# A nanobody against a phage head-tail connector protein

The target is a phage head-tail connector protein from Planococcaceae, or possibly one domain of it. Its site is a helical face flanked by loops, and the binder is a 124-residue nanobody.

Target sequence: MDYKPSEKDIDEIKSINGISAEVTKHDDYYRTMLPMLLEVVVGHTNNTFGGVYPDGSINLPGPVKIYLAKALERSLMTTGLKSRSMGSVSYSYDTSVPKELEGFLAPYKKVRFRASR

Starting nanobody: QVQLQESGGGLVQAGDSLRLSCAASGRTDSLKFAGWFRQAPGKEREFVAGIGLILGATHYADFVKGRFTISRDNVKNTVYLQMNSLKPEDTAVYYCAADPKFYFGSFYRFGDYWGQGTQVTVSS

In silico complex, binder last:
Amino acid sequence: MDYKPSEKDIDEIKSINGISAEVTKHDDYYRTMLPMLLEVVVGHTNNTFGGVYPDGSINLPGPVKIYLAKALERSLMTTGLKSRSMGSVSYSYDTSVPKELEGFLAPYKKVRFRASR
Amino acid sequence: QVQLQESGGGLVQAGDSLRLSCAASGRTDSLKFAGWFRQAPGKEREFVAGIGLILGATHYADFVKGRFTISRDNVKNTVYLQMNSLKPEDTAVYYCAADPKFYFGSFYRFGDYWGQGTQVTVSS
């Protein structure tokens, strides 16, 4: 079951960042990148937040939503700045989460153990 | 150590479809992301499509414009690229890539592991 953000999810992200719902110029970017950033959150925290429901939704805590909104804002600025000046757009904080945003995810990190491997 | 093997390439006519497969073997449980890149003669390798292996989130290069679909089968450890409405400019060697790391920000430069490539040729 794959995650699909709703229009309500997009509006919520914009609201967290102080962007009016009428400002739609980046909505396609948010729709595209939100699932990818959530993939990073799930991998980083080792927490699936109860998994994806049949309608494609996922039940996220408020702080995780704030993280995603702020991460999307940073990603939008970085993509816009880097796409012309760097040639290749690989941008790596490897497995790291931006330091100023880690606090939103830290309470939700789970221990992962690979006993079978 | 992970090994990637592409298949499904070939010679087709413009407008045709092809399905590429990428089978992974070895320690595949560590992989977090997989994707497809392509390289045409005289051009740099470019990102085509990527997929997160935990939630199935997908991302596509702008030139795809809905023509290609990436998918996965975690039971078979296989990633697919369904290519529809192929054009001569899609002619390239297509490479599968996979990565055990999460990269905040971009799918343009991931891939600790790479396949050897499969040729796709689209004649006009």

Every structure and binding effect described here is computed, and none is measured. Numbering runs sequentially along each chain, without an antibody scheme. Residues belong to the binder unless identified as the target's.

Initially, CDR2 lies across the target helix from P35 to V42, with the backbone of binder residues 54 to 56 hydrogen-bonded to target E39. CDR3 meets the same helix and the target loop from V89 to Y93, while framework R72 pairs with target D2. Each step modifies the current lead, at first the starting nanobody.

## CDR2 and the target helix

With L53I/A57K, the binder is expected to bind far less tightly. L53 only grazes target E39, but A57 nestles against target P35, M36 and E39. The variant cannot be placed reliably. Lysine may be too long for that space, although branching at 53 could also disturb the loop.

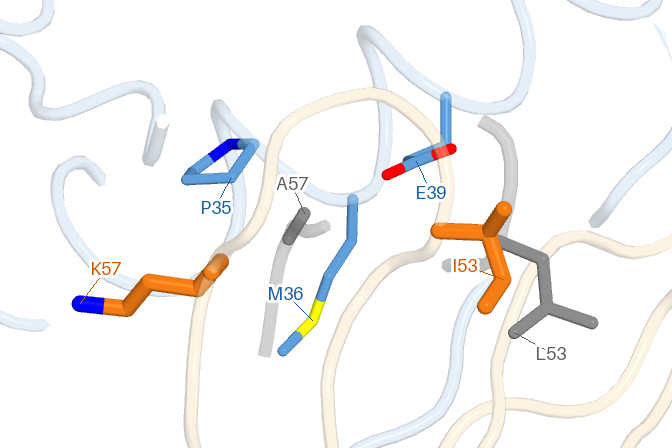
L53I/A57K near target P35, M36 and E39, with old side chains gray, new ones orange and target residues blue. Dashes in these pictures mark polar contacts in a single prediction; the discussion ignores those that don't recur across predictions.

All told, the G52F/I54E/G105N variant is predicted to bind much more weakly. No dependable pose emerges. The substitutions add a ring beside target E39, put an acid where I54 touches target V42, and enlarge a glycine near target Y91. Crowding and charge repulsion are both plausible.

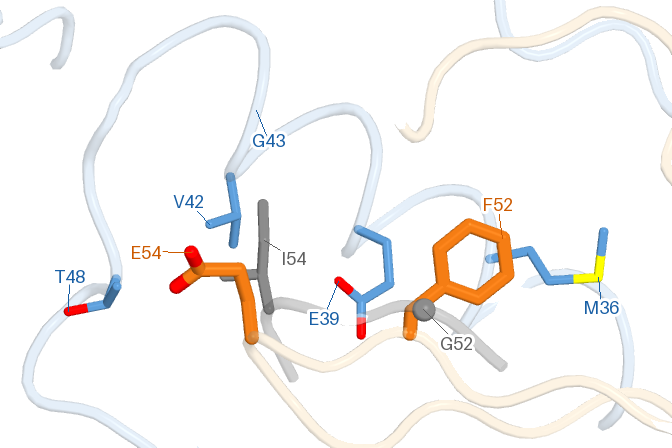
G52F and I54E with target M36, E39, V42, G43 and T48.

## CDR3 and position 54

The predicted affinity of Y103N/F104L is higher than that of the current lead. Y103 has no lasting contact, whereas N103 hydrogen-bonds to target T95. F104 rests on target Y93, while L104 turns to target M36, a suitable nonpolar partner. Either could supply the gain, and both are carried forward.

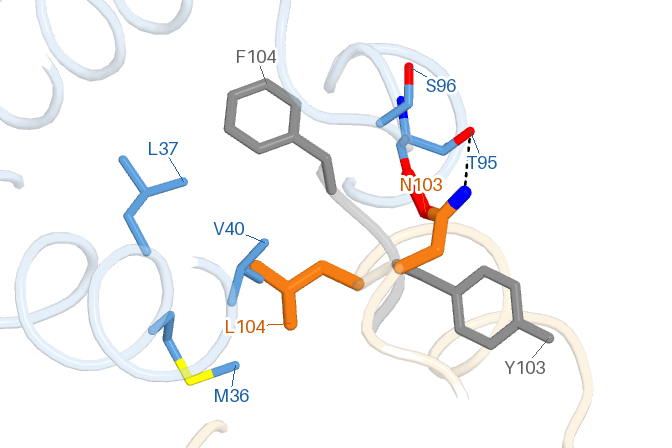
Y103N/F104L with target M36, V40 and T95, the old binder laid onto the new pose.

I54Y/N103T/L104D disfavors binding in the model. Y54 keeps isoleucine's contacts and adds target T48, but T103 and D104 let go of target T95 and M36. The pose moves, and L55 loses a backbone hydrogen bond to target Y3. These losses probably outweigh the added contact, aspartate being a poor partner for methionine.

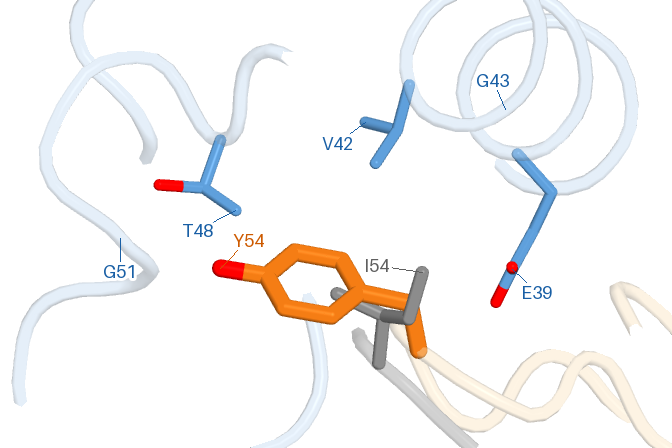
I54Y with target E39, V42, G43 and T48.

With K32E/I54R/G105K, the binder is expected to bind more tightly. K32 merely brushes target E39, whereas E32 forms a salt bridge with target R112. R54 retains the contacts with target E39 and V42 and hydrogen-bonds to target N46, despite sitting near the like-charged target R112. K105 makes only glancing contact, and F107 now meets target M36. The new polar pairings may explain the gain, and this variant becomes the current lead.

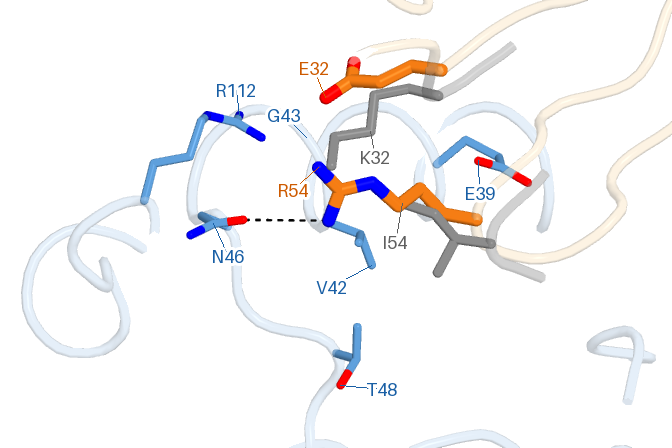
K32E and I54R with target E39, V42, N46 and R112.

## The surroundings of target M36 and E39

Overall, G52N/F102M is predicted to bind far more weakly. Its placement is uncertain. G52 lies beside target E39, perhaps without room for asparagine, and flexible methionine may poorly replace the F102 ring over target M36, E39 and V40.

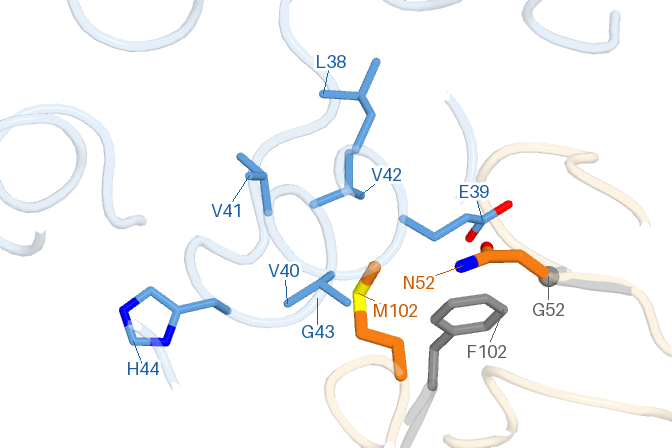
G52N/F102M laid onto the earlier design's pose, with target residues L38 to H44.

The computed affinity of E32T/L55H/H59L is much lower than the current lead's. The model finds no convincing arrangement. E32T removes the charge that pairs with target R112, L55H brings a polar ring to target L38 and V42, and H59L alters a contact with target M36. Their effects cannot be separated.

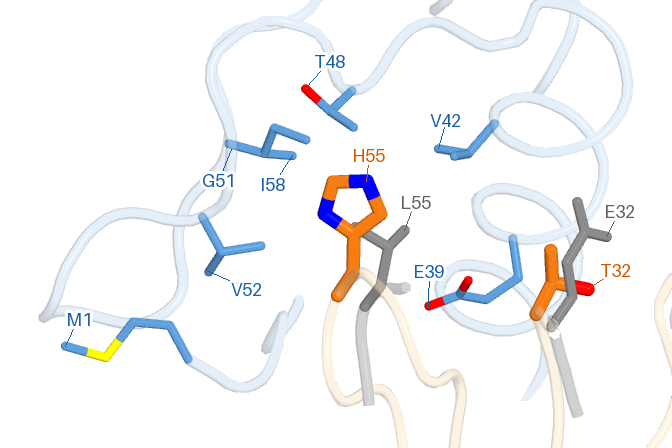
E32T and L55H with target M1, E39, V42, V52 and I58.

E32K/N103Y/L104P strongly disfavors predicted binding. K32 touches target G43 but faces target R112 with a like charge, replacing the salt bridge. Y103 leans on target T95, while P104 gives up leucine's contacts with target M36, Y93 and T95, and the pose shifts. Repulsion and lost nonpolar contact are the likely costs.

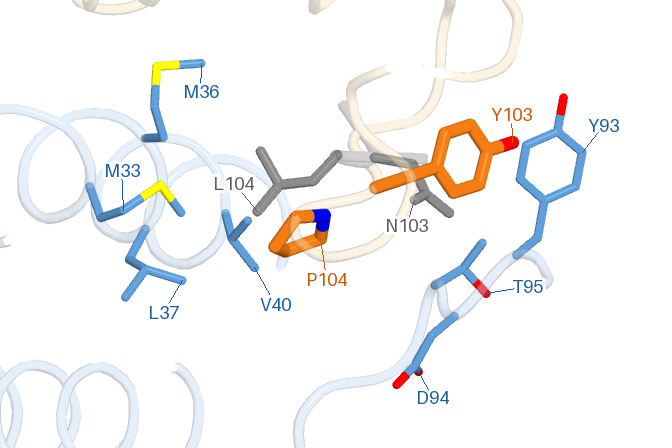
N103Y and L104P with target M36, V40, Y93 and T95.

With L55F alone, binding is expected to be far weaker. L55 fits against target L38, E39 and V42, and its backbone bonds to target Y3 and E39. Phenylalanine yields no trustworthy pose, which suggests that shape matters here as well as hydrophobicity.

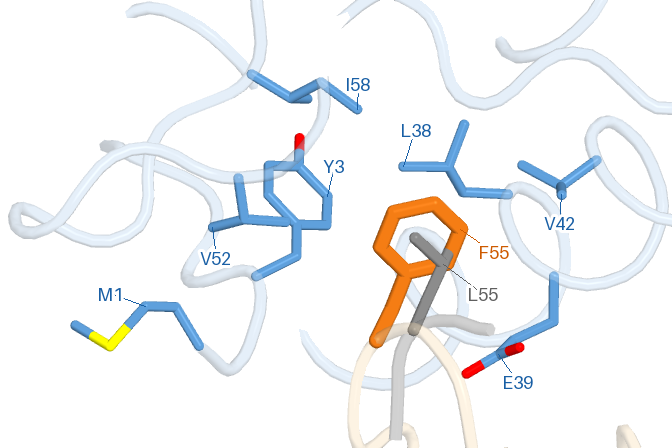
L55F with target Y3, L38, E39 and V42.

Taken together, R54Y/F107Y is predicted to bind much more weakly. Y54 still touches target V42 but lacks the hydrogen bonds to target E39 and N46. Y107 loses phenylalanine's contact with target M36, and L104 parts from target T95. Both loops lose contacts, so neither substitution can be singled out.

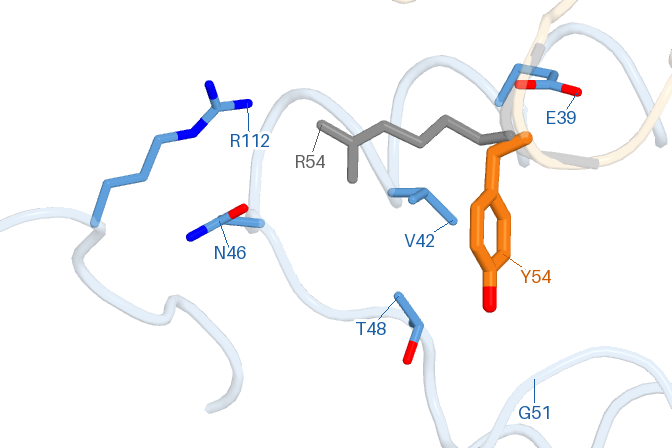
R54Y with target E39, V42, N46 and R112.

The modelled affinity of H59Y/F107R falls far below the current lead's. Both original residues touch target M36, and the variant has no credible pose. A larger ring and a new charge may suit that nonpolar side chain poorly.

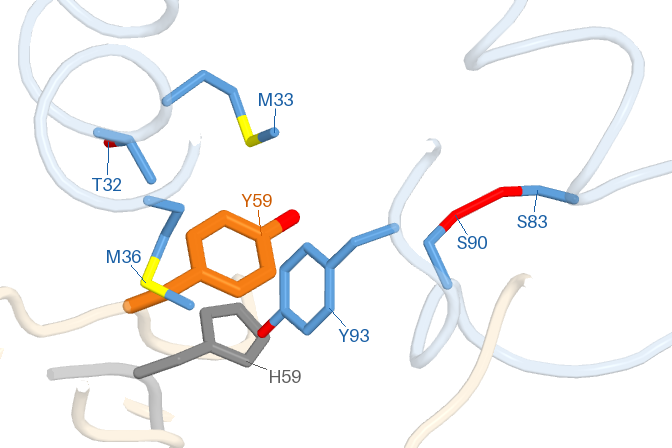
H59Y with target M33, M36, S90 and Y93.

G56E/F102V heavily disfavors binding in the prediction. The complex cannot be modelled with confidence. The G56 backbone bonds to target E39, so glutamate there would bring two acids together. Valine also offers less surface than F102 to cover the helix.

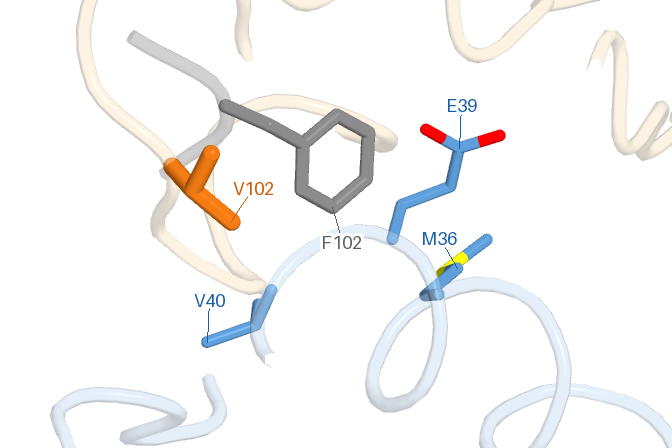
F102V with target M36, E39 and V40.

## The periphery and the loop bases

With H59D/Y108H, the binder is expected to bind about as tightly as the current lead. D59 keeps the contact with target M36 and adds a salt bridge to target R84. H108 loses tyrosine's contacts with target G87, S90 and Y91. Gain and loss may cancel, and neither substitution is kept.

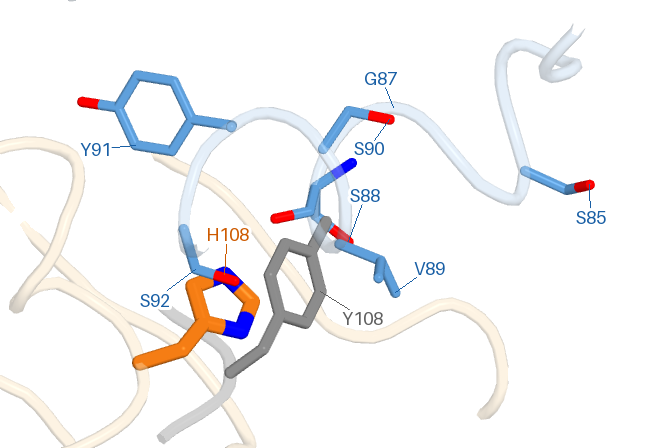
Y108H with target G87, V89, S90 and Y91.

The F33M variant is predicted to bind more strongly. By this stage F33 has no steady target contact, and M33 has none either. Elsewhere, L55 settles against target Y3, R27 leaves the like-charged target R114, and F107 loses target M36. The effect appears indirect, with no clear explanation in the contacts. F33M joins the current lead.

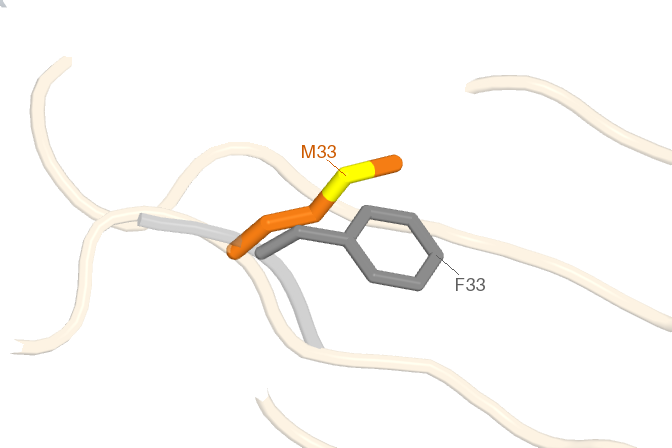
F33M, with no target residue close enough to draw.

The computed affinity of R109E is essentially the same as the current lead's. Neither side chain engages the target, which probably explains why reversing the charge matters little, although R27 returns near target R114. The current lead keeps R109.

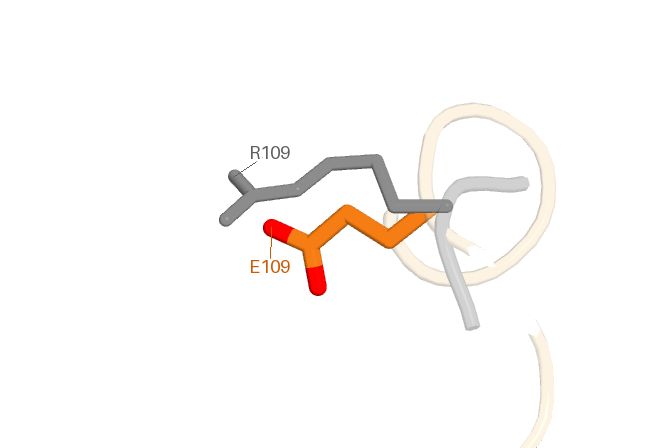
R109E, with no target residue within drawing range.

## CDR2 and its neighbors

G52D sharply disfavors predicted binding. G52 just skims target E39, yet aspartate leaves no reliable pose. Charge repulsion may contribute, but variants with neutral phenylalanine or asparagine here fare similarly, albeit alongside other substitutions. Limited space or a need for glycine's backbone flexibility would fit all three.

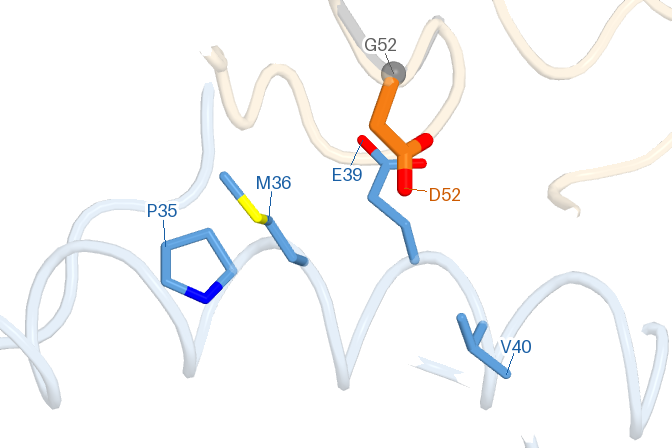
G52D laid onto the earlier design's pose, with target P35, M36, E39 and V40.

With R54W/G111P, the binder is expected to bind more tightly. In the current lead, R54 touches target V42 and sits near the like-charged target R112. W54 spreads across target V42, T48 and R114 to R117, and its backbone bonds to target E39. The pose shifts: H59 leaves target M36, while the CDR1 backbone bonds to target R117 through T28 and L31, and to target R114 through D29. The broad indole may help hold the target's C-terminal tail. Neither G111 nor P111 contacts the target, but proline could contribute by stiffening CDR3. Both substitutions are kept.

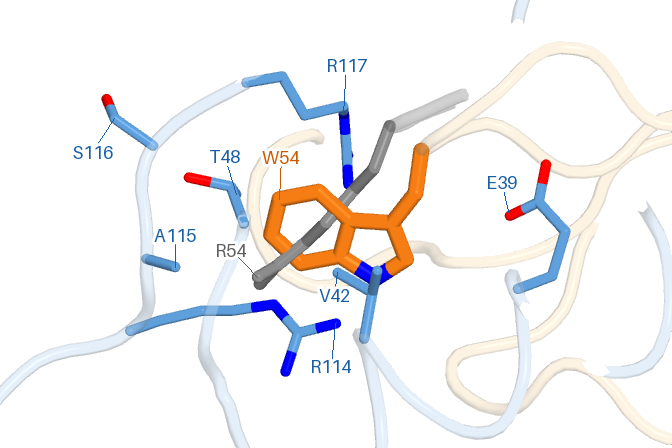
R54W with target E39, V42, T48 and R114 to R117.

## The complete interface

The best design overall carries K32E/F33M/I54W/Y103N/F104L/G105K/G111P. It is predicted to bind far more strongly than the starting nanobody, and its interface is modelled with confidence.

Final nanobody: QVQLQESGGGLVQAGDSLRLSCAASGRTDSLEMAGWFRQAPGKEREFVAGIGLWLGATHYADFVKGRFTISRDNVKNTVYLQMNSLKPEDTAVYYCAADPKFNLKSFYRFPDYWGQGTQVTVSS

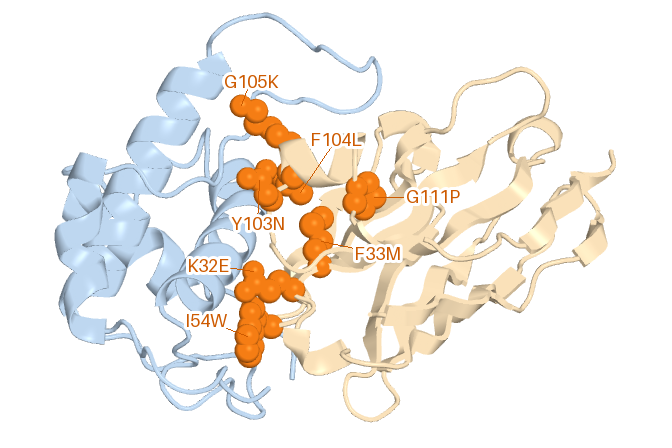
The final complex, with the target pale blue, the binder pale orange and side chains that differ from the start as orange spheres.

The predictions favor a CDR2 backbone that hydrogen-bonds to target E39 through residues 54 to 57, with glycine at 52, leucine at 55 and small residues at 56 and 57. F102 and L104 provide nonpolar cover for target M36. Position 54 does best with tryptophan reaching from target V42 to the tail. Aromaticity alone may not suffice, since both tyrosine variants lose predicted affinity, though each carries other substitutions.

Around this core, the models favor an acid at 32 facing the target's basic tail, finally paired with target R114, and methionine over phenylalanine at 33. K105 and Y108 meet target Y91, while framework F47, D62 and R72 engage target V89, S88 and D2, respectively.

The clearest things to avoid, on these predictions, are aspartate at 52 and phenylalanine at 55, each tested alone. Combined substitutions also argue against other side chains at 52, long charged residues at 56 or 57, lysine at 32, loss of the ring at 102, and aspartate or proline at 104.